# Side-chain swaps in an antibody Fv against a Flavobacteriaceae recombinase domain-containing protein

Target, possibly one domain of the protein: MISKQEKERIKQVVGFRYVKAIQQQLNKTGRFSQNGKQYSSSMITNVMNGANHAVIEQAIYEVVAIKNEEIKRRKKLLKG

Starting Fv: VH: QVQLVQSGAEVKKPGASVKVSCKASGYTFTYYPIHWVRQAPGQGLEWIGYIIPKSGFTYYNQKFKNRVTMTRDTSTSTAYMELSRLRSEDTAVYYCARAIDYDDIPVVVLGIWGQGTTLTVSS VL: DIQMTQSPSSLSASVGDRVTITCKASQSLIQDGYNSLNWYQQKPGKAPKLLIYAASSLQSGVPSRFSGSGSGTDFTLTISPVQAEDFATYYCQQAYTLPFTFGAGTKLELK

Numbering is sequential along each chain, not by an antibody scheme. Binder residues are marked VH or VL; all others are the target's.

The site comprised a helical stretch, Gln23 to Thr29, and the following loop through to Ser41. VH mainly covered the helix, VL held the loop's far end, and both met at Phe32. All structures and outcomes were computed, and none was measured in the laboratory. Each mutant was built on the running best, initially the starting Fv, and compared with it.

1. VH p.Tyr31Leu, p.Asp101Ser and p.Pro106Ser reduced predicted binding. VH Asp101 had formed a salt bridge with Lys28, and VH Pro106 had rested against Gln23 and Gln24. Serine offers neither the charge nor the rigid ring, but the mutant could not be placed reliably, leaving the cause uncertain.

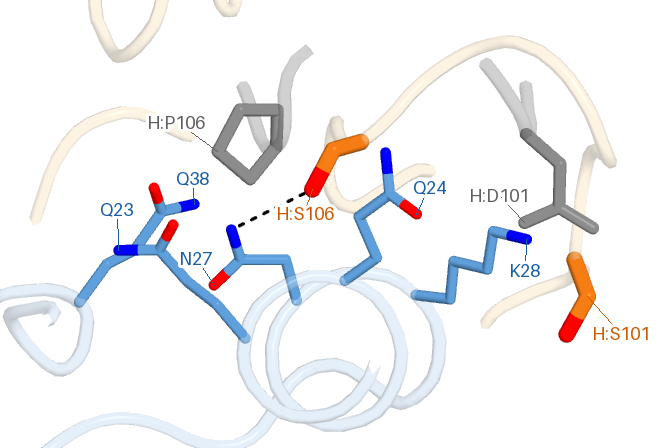
VH p.Pro106Ser and p.Asp101Ser near Gln23, Gln24 and Lys28, with old side chains gray, new ones orange and target residues blue. Here and below, any dashes link polar atoms that lie close in one sampled model; the text counts only contacts that most of the models share.

2. VL p.Asp32Leu, p.Tyr96Trp and p.Thr97Ala ranked lower. The original side chains had all made hydrogen bonds, including those from VL Asp32 to Gln23 and Ser41. No dependable pose emerged, though leucine and alanine side chains could not have replaced such bonds.

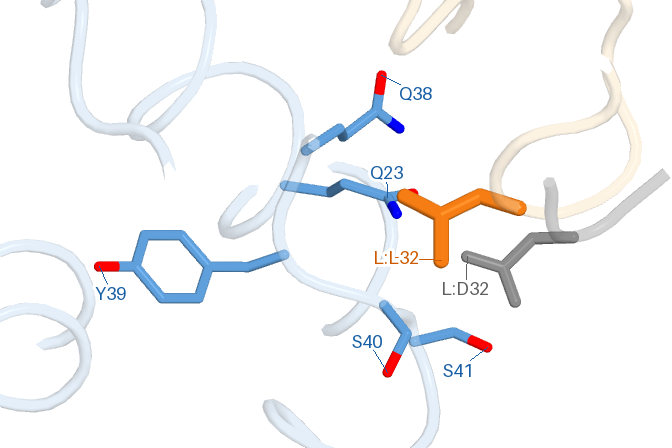
VL p.Asp32Leu, overlaid on the earlier design's pose, near Gln23 and Ser41.

3. VH p.Pro33Ala and p.Tyr102Phe improved predicted binding and were carried forward. VH Ala33 still touched Thr29 and added a backbone-to-backbone hydrogen bond with Lys28, while VH Phe102 kept its backbone bond to Gln24. Proline lacks a backbone NH, so supplying one may have outweighed the loss of two other bonds to Gln24 and some Lys28 packing. Neither swap was tested alone.

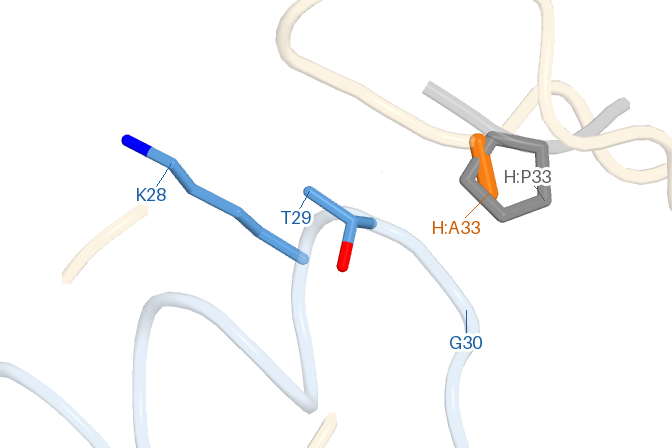
VH p.Pro33Ala beside Lys28, Thr29 and Gly30.

4. VH p.Tyr32Trp, p.Asp103Val and p.Pro106Asn were disfavored by the calculation. VH Asn106 gained hydrogen bonds to Lys20, Gln23 and Gln24, but the VH Asp101 salt bridge to Lys28 disappeared, as did two VL hydrogen bonds. The new polar contacts apparently did not repay those losses.

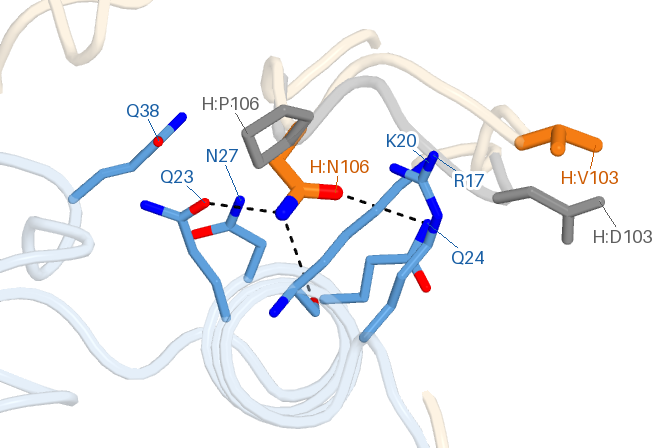
VH p.Pro106Asn and p.Asp103Val near Lys20, Gln23 and Gln24.

5. With VL p.Tyr96Met and p.Leu98Phe, predicted binding was essentially unchanged, and the running best stayed. Methionine gave up the tyrosine's hydrogen bond to Lys37, and VL Thr97 lost its bonds to the loop. The larger VL Phe98 additionally reached Asn35, perhaps compensating.

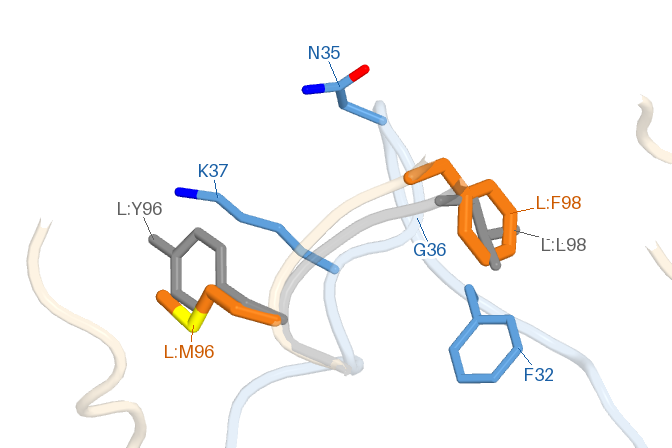
VL p.Leu98Phe and p.Tyr96Met with Phe32, Asn35, Gly36 and Lys37.

6. VH p.Tyr31Arg and p.Ala99Pro with VL p.Thr97Ser ranked higher, becoming the running best. VH Arg31 preserved contact with Ile66 and paired its positive charge with Glu69. VH Pro99 lay against Lys28, where alanine had made no lasting contact, and VL Ser97 traded loop hydrogen bonds for contact with Lys37. Any of these could have contributed.

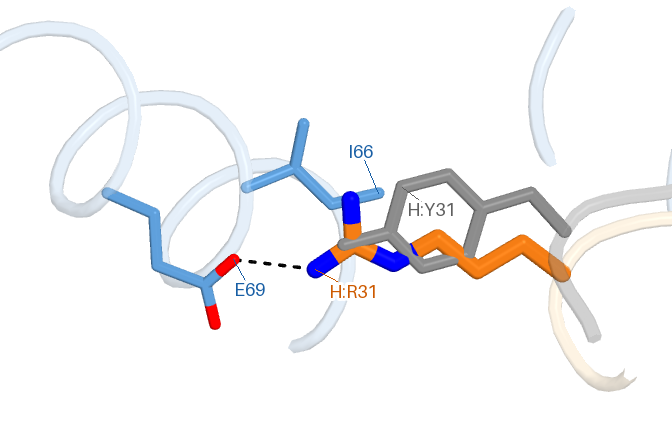
VH p.Tyr31Arg with Ile66 and Glu69.

7. VH p.Tyr50Thr, p.Val107Thr and p.Val108Ile were favored by the calculation and kept. VH Thr50 surrendered the tyrosine's hold on Gly30 and Phe32, but VH Tyr59 now engaged Phe32 and VH Ile52 reached Arg31. Removing a bulky ring may have let these neighbors settle closer. VH Ile108, one carbon larger than valine, added contact with Gln38, while VH Thr107 stayed peripheral.

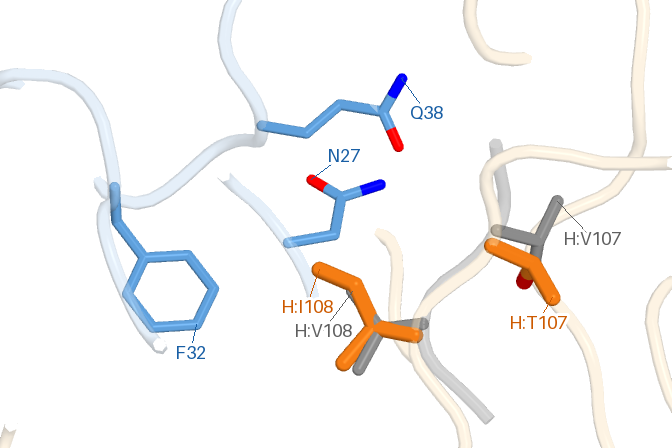
VH p.Val108Ile and p.Val107Thr near Asn27, Phe32 and Gln38.

8. VH p.Ala33Pro and p.Asp103Thr with VL p.Gln31Tyr greatly reduced predicted binding. Proline removed the backbone bond to Lys28, VH Pro99 lost that residue too, and a salt bridge from VH Lys54 to Glu62 vanished. VL Tyr31 gained contacts at Gln38 and Ser40, so the visible damage lay on the VH side.

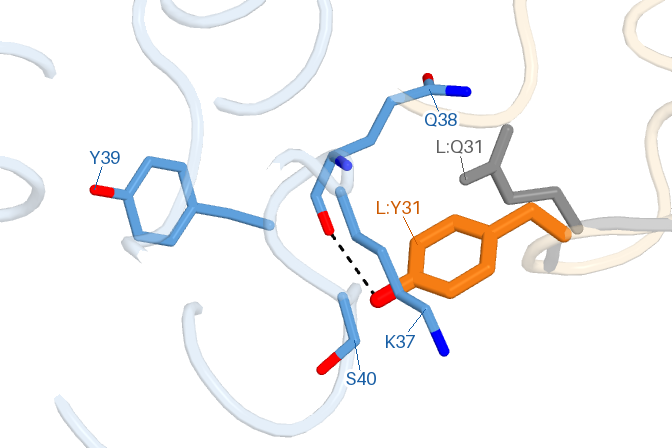
VL p.Gln31Tyr beside Lys37, Gln38, Tyr39 and Ser40.

9. The mutant carrying VH p.Tyr59Asp and VL p.Tyr34Leu ranked lower. The short aspartate scarcely reached Phe32, where tyrosine had both packed and bonded to the backbone. Leucine lost the VL Tyr34 hydrogen bond to Gln38. Either loss could explain the result.

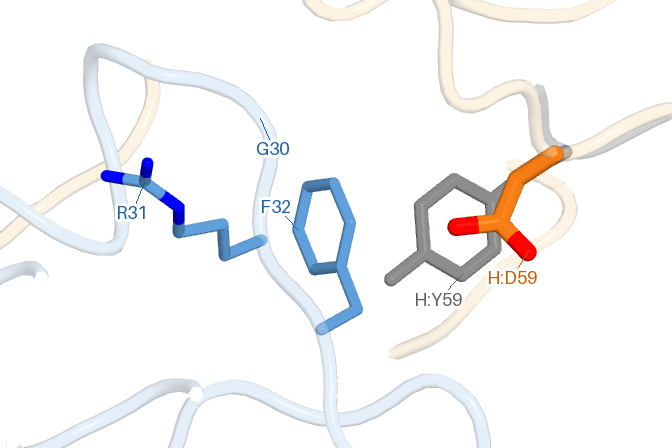
VH p.Tyr59Asp near Gly30, Arg31 and Phe32.

10. After VH p.Asp103Glu and VL p.Leu98Phe, predicted binding was reduced. VH Glu103 kept the charge but lost the backbone bond to Arg17. VL Phe98 only reproduced leucine's contacts, while VL Tyr96 lost its bond to Lys37. Even conservative swaps seemed able to disturb the loops.

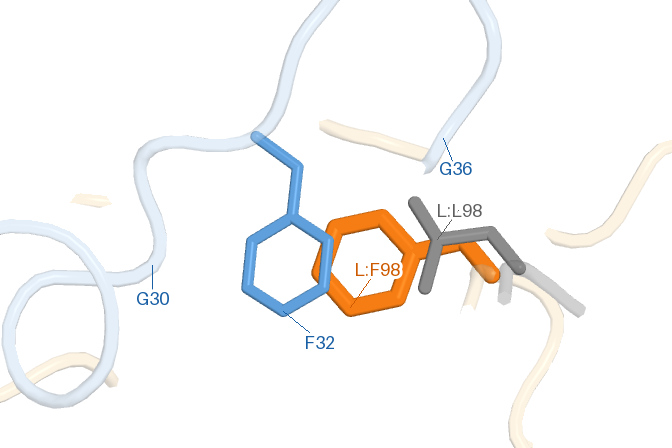
VL p.Leu98Phe with Gly30, Phe32 and Gly36.

11. VH p.Ala33Pro with VL p.Gln31Tyr ranked far lower. VL Tyr31 bonded to the backbone from Gln38 to Ser40, yet the Lys28 and Glu62 contacts lost in mutant 8 were lost again. A large drop therefore did not require that mutant's swap at VH 103.

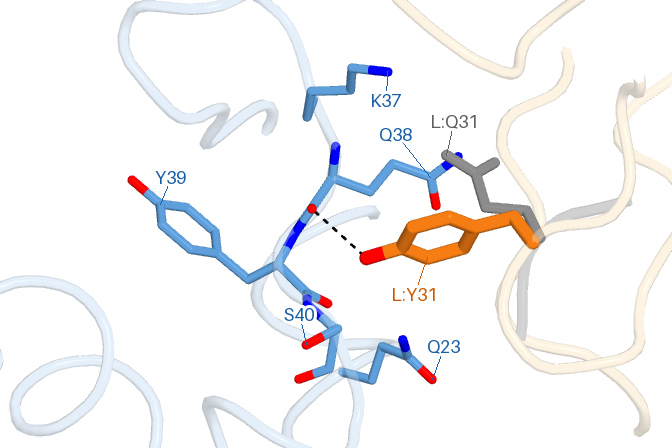
VL p.Gln31Tyr near Gln23, Gln38, Tyr39 and Ser40.

12. VH p.Tyr32Asn with VL p.Tyr34Phe and p.Leu98Ile was disfavored by the calculation. Asparagine largely gave up the ring's packing against Lys28, and phenylalanine lacked the hydroxyl for bonding to Gln38. VL Ile98 retained leucine's contacts, making the other swaps likelier causes.

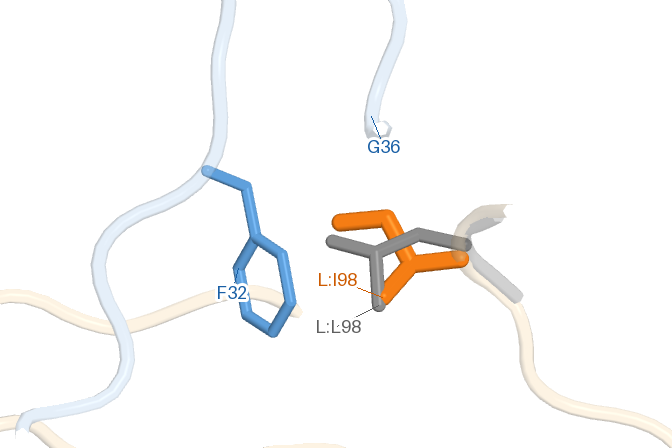
VL p.Leu98Ile beside Phe32 and Gly36.

13. Combining VH p.Ala33Pro with VL p.Gln31Tyr and p.Ser97Thr sharply reduced predicted binding. VL Thr97 restored hydrogen bonds to the Asn35 and Gly36 backbone, but the Lys28 backbone bond and VH Pro99 packing were again missing. Together with mutant 3, this pointed toward proline at VH 33, although its return was never separated from VL Tyr31.

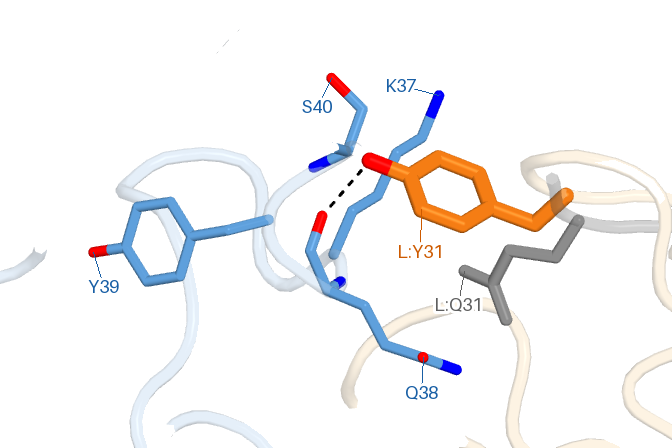
VL p.Gln31Tyr with the loop from Lys37 to Ser40.

14. VH p.Ala33Gln and p.Ile108Tyr with VL p.Phe100Ser ranked far lower. VH Ile108 and VL Phe100 had both lain against Phe32, and VH Ala33 against Thr29. Crowding from the enlarged residues or loss of the VL ring was plausible, but the modelled arrangement was too uncertain to tell.

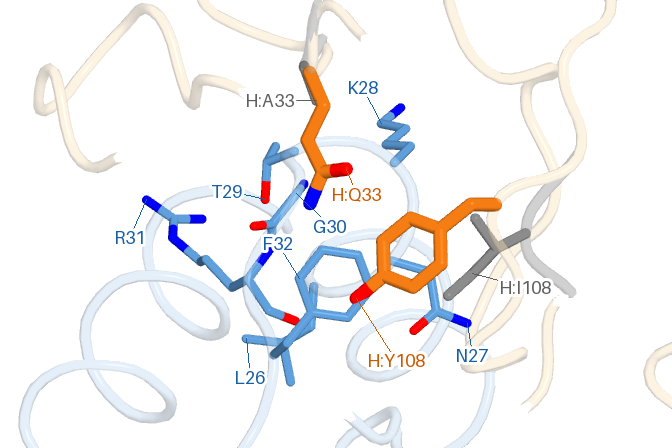
VH p.Ile108Tyr and p.Ala33Gln, overlaid on the earlier design's pose, with Leu26 through Phe32.

15. VH p.Tyr32Leu with VL p.Gln31Met and p.Asp32Glu reduced predicted binding. Leucine still touched Lys28, methionine met both Gln38 and Lys37, and glutamate preserved the bonds to Gln23 and Ser41. The contacts did not explain the decline.

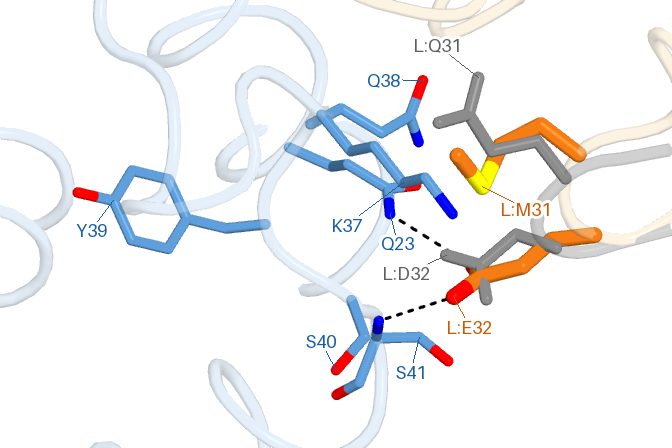
VL p.Asp32Glu and p.Gln31Met near Gln23, Lys37, Gln38 and Ser41.

16. VH p.Tyr32Gln and p.Ala33Ile were strongly disfavored by the calculation. Both residues contacted Lys28 and the backbone bond survived, but VH Ile52 lost Arg31. That bond alone was thus insufficient: branched isoleucine may have fitted poorly, or the aromatic ring at VH 32 may have mattered.

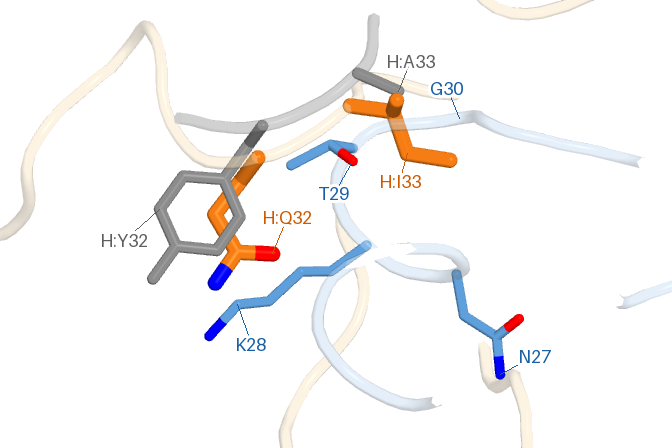
VH p.Ala33Ile and p.Tyr32Gln beside Asn27 through Gly30.

17. VH p.Tyr59Phe and p.Ile108Met with VL p.Ser97Gly ranked lower. VH Phe59 still touched Phe32 but, lacking a hydroxyl, no longer bonded to its backbone. Flexible VH Met108 lost isoleucine's packing, and VL Tyr96 lost its Lys37 bond. The cost could not be assigned to one swap.

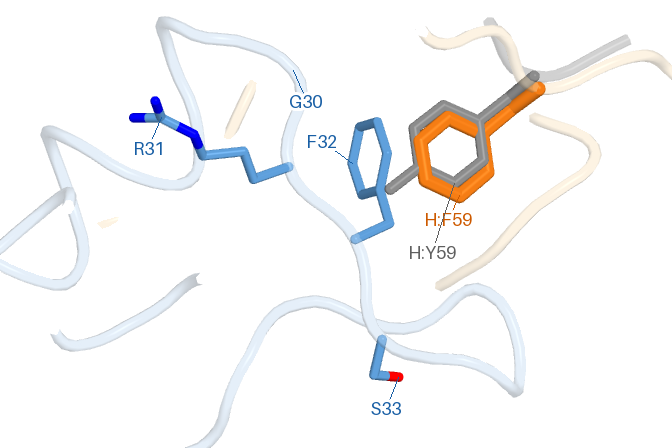
VH p.Tyr59Phe near Gly30, Arg31, Phe32 and Ser33.

18. VH p.Ile52Val and p.Asp103Ser left predicted binding about unchanged and were not kept. Valine covered Gly30 and Arg31 as isoleucine had. The backbone bond to Arg17 was lost, possibly offset by one from VH Ile105 to Gln24.

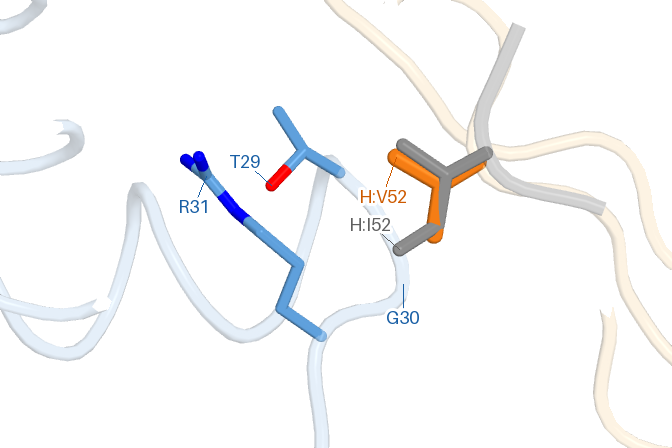
VH p.Ile52Val with Thr29, Gly30 and Arg31.

The overall best was mutant 7, which ranked far higher than the start and had a confidently predicted interface. It carried VH p.Tyr31Arg, p.Pro33Ala, p.Tyr50Thr, p.Ala99Pro, p.Tyr102Phe, p.Val107Thr and p.Val108Ile, plus VL p.Thr97Ser.

Final Fv: VH: QVQLVQSGAEVKKPGASVKVSCKASGYTFTRYAIHWVRQAPGQGLEWIGTIIPKSGFTYYNQKFKNRVTMTRDTSTSTAYMELSRLRSEDTAVYYCARPIDFDDIPTIVLGIWGQGTTLTVSS VL: DIQMTQSPSSLSASVGDRVTITCKASQSLIQDGYNSLNWYQQKPGKAPKLLIYAASSLQSGVPSRFSGSGSGTDFTLTISPVQAEDFATYYCQQAYSLPFTFGAGTKLELK

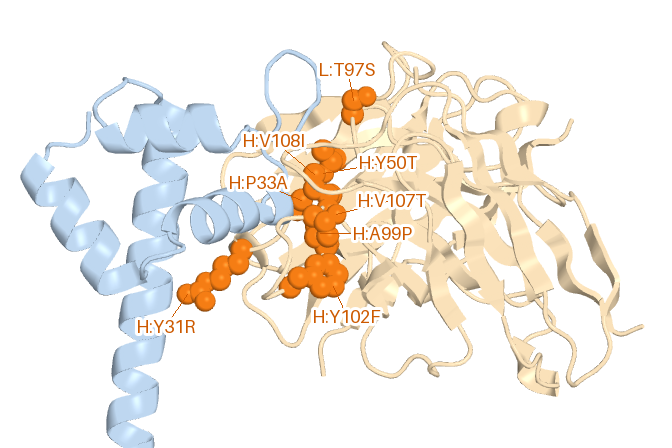
The final complex, with the target pale blue, the binder pale orange and side chains differing from the start as orange spheres.

What this target wanted had to be inferred from grouped swaps. Around Lys28, the predictions favored tyrosine at VH 32, a small residue with a free backbone NH at VH 33, proline at VH 99 and a negative charge at VH 101. Around Phe32, they favored hydrophobic packing from VH Ile108, VL Leu98 and VL Phe100, with VH Tyr59 supplying both ring and hydroxyl, and a small residue at VH 50. Toward the loop's far end, they favored hydrogen bonds from VL Asp32 to Gln23 and Ser41, VL Tyr34 to Gln38 and VL Tyr96 to Lys37.

The predictions disfavored combinations that put proline or a large side chain at VH 33, replaced VH Tyr32, or removed the hydroxyls of VH Tyr59 or VL Tyr34. Extra hydrogen bonds elsewhere did not rescue mutants that had given up the salt bridge or backbone bond to Lys28.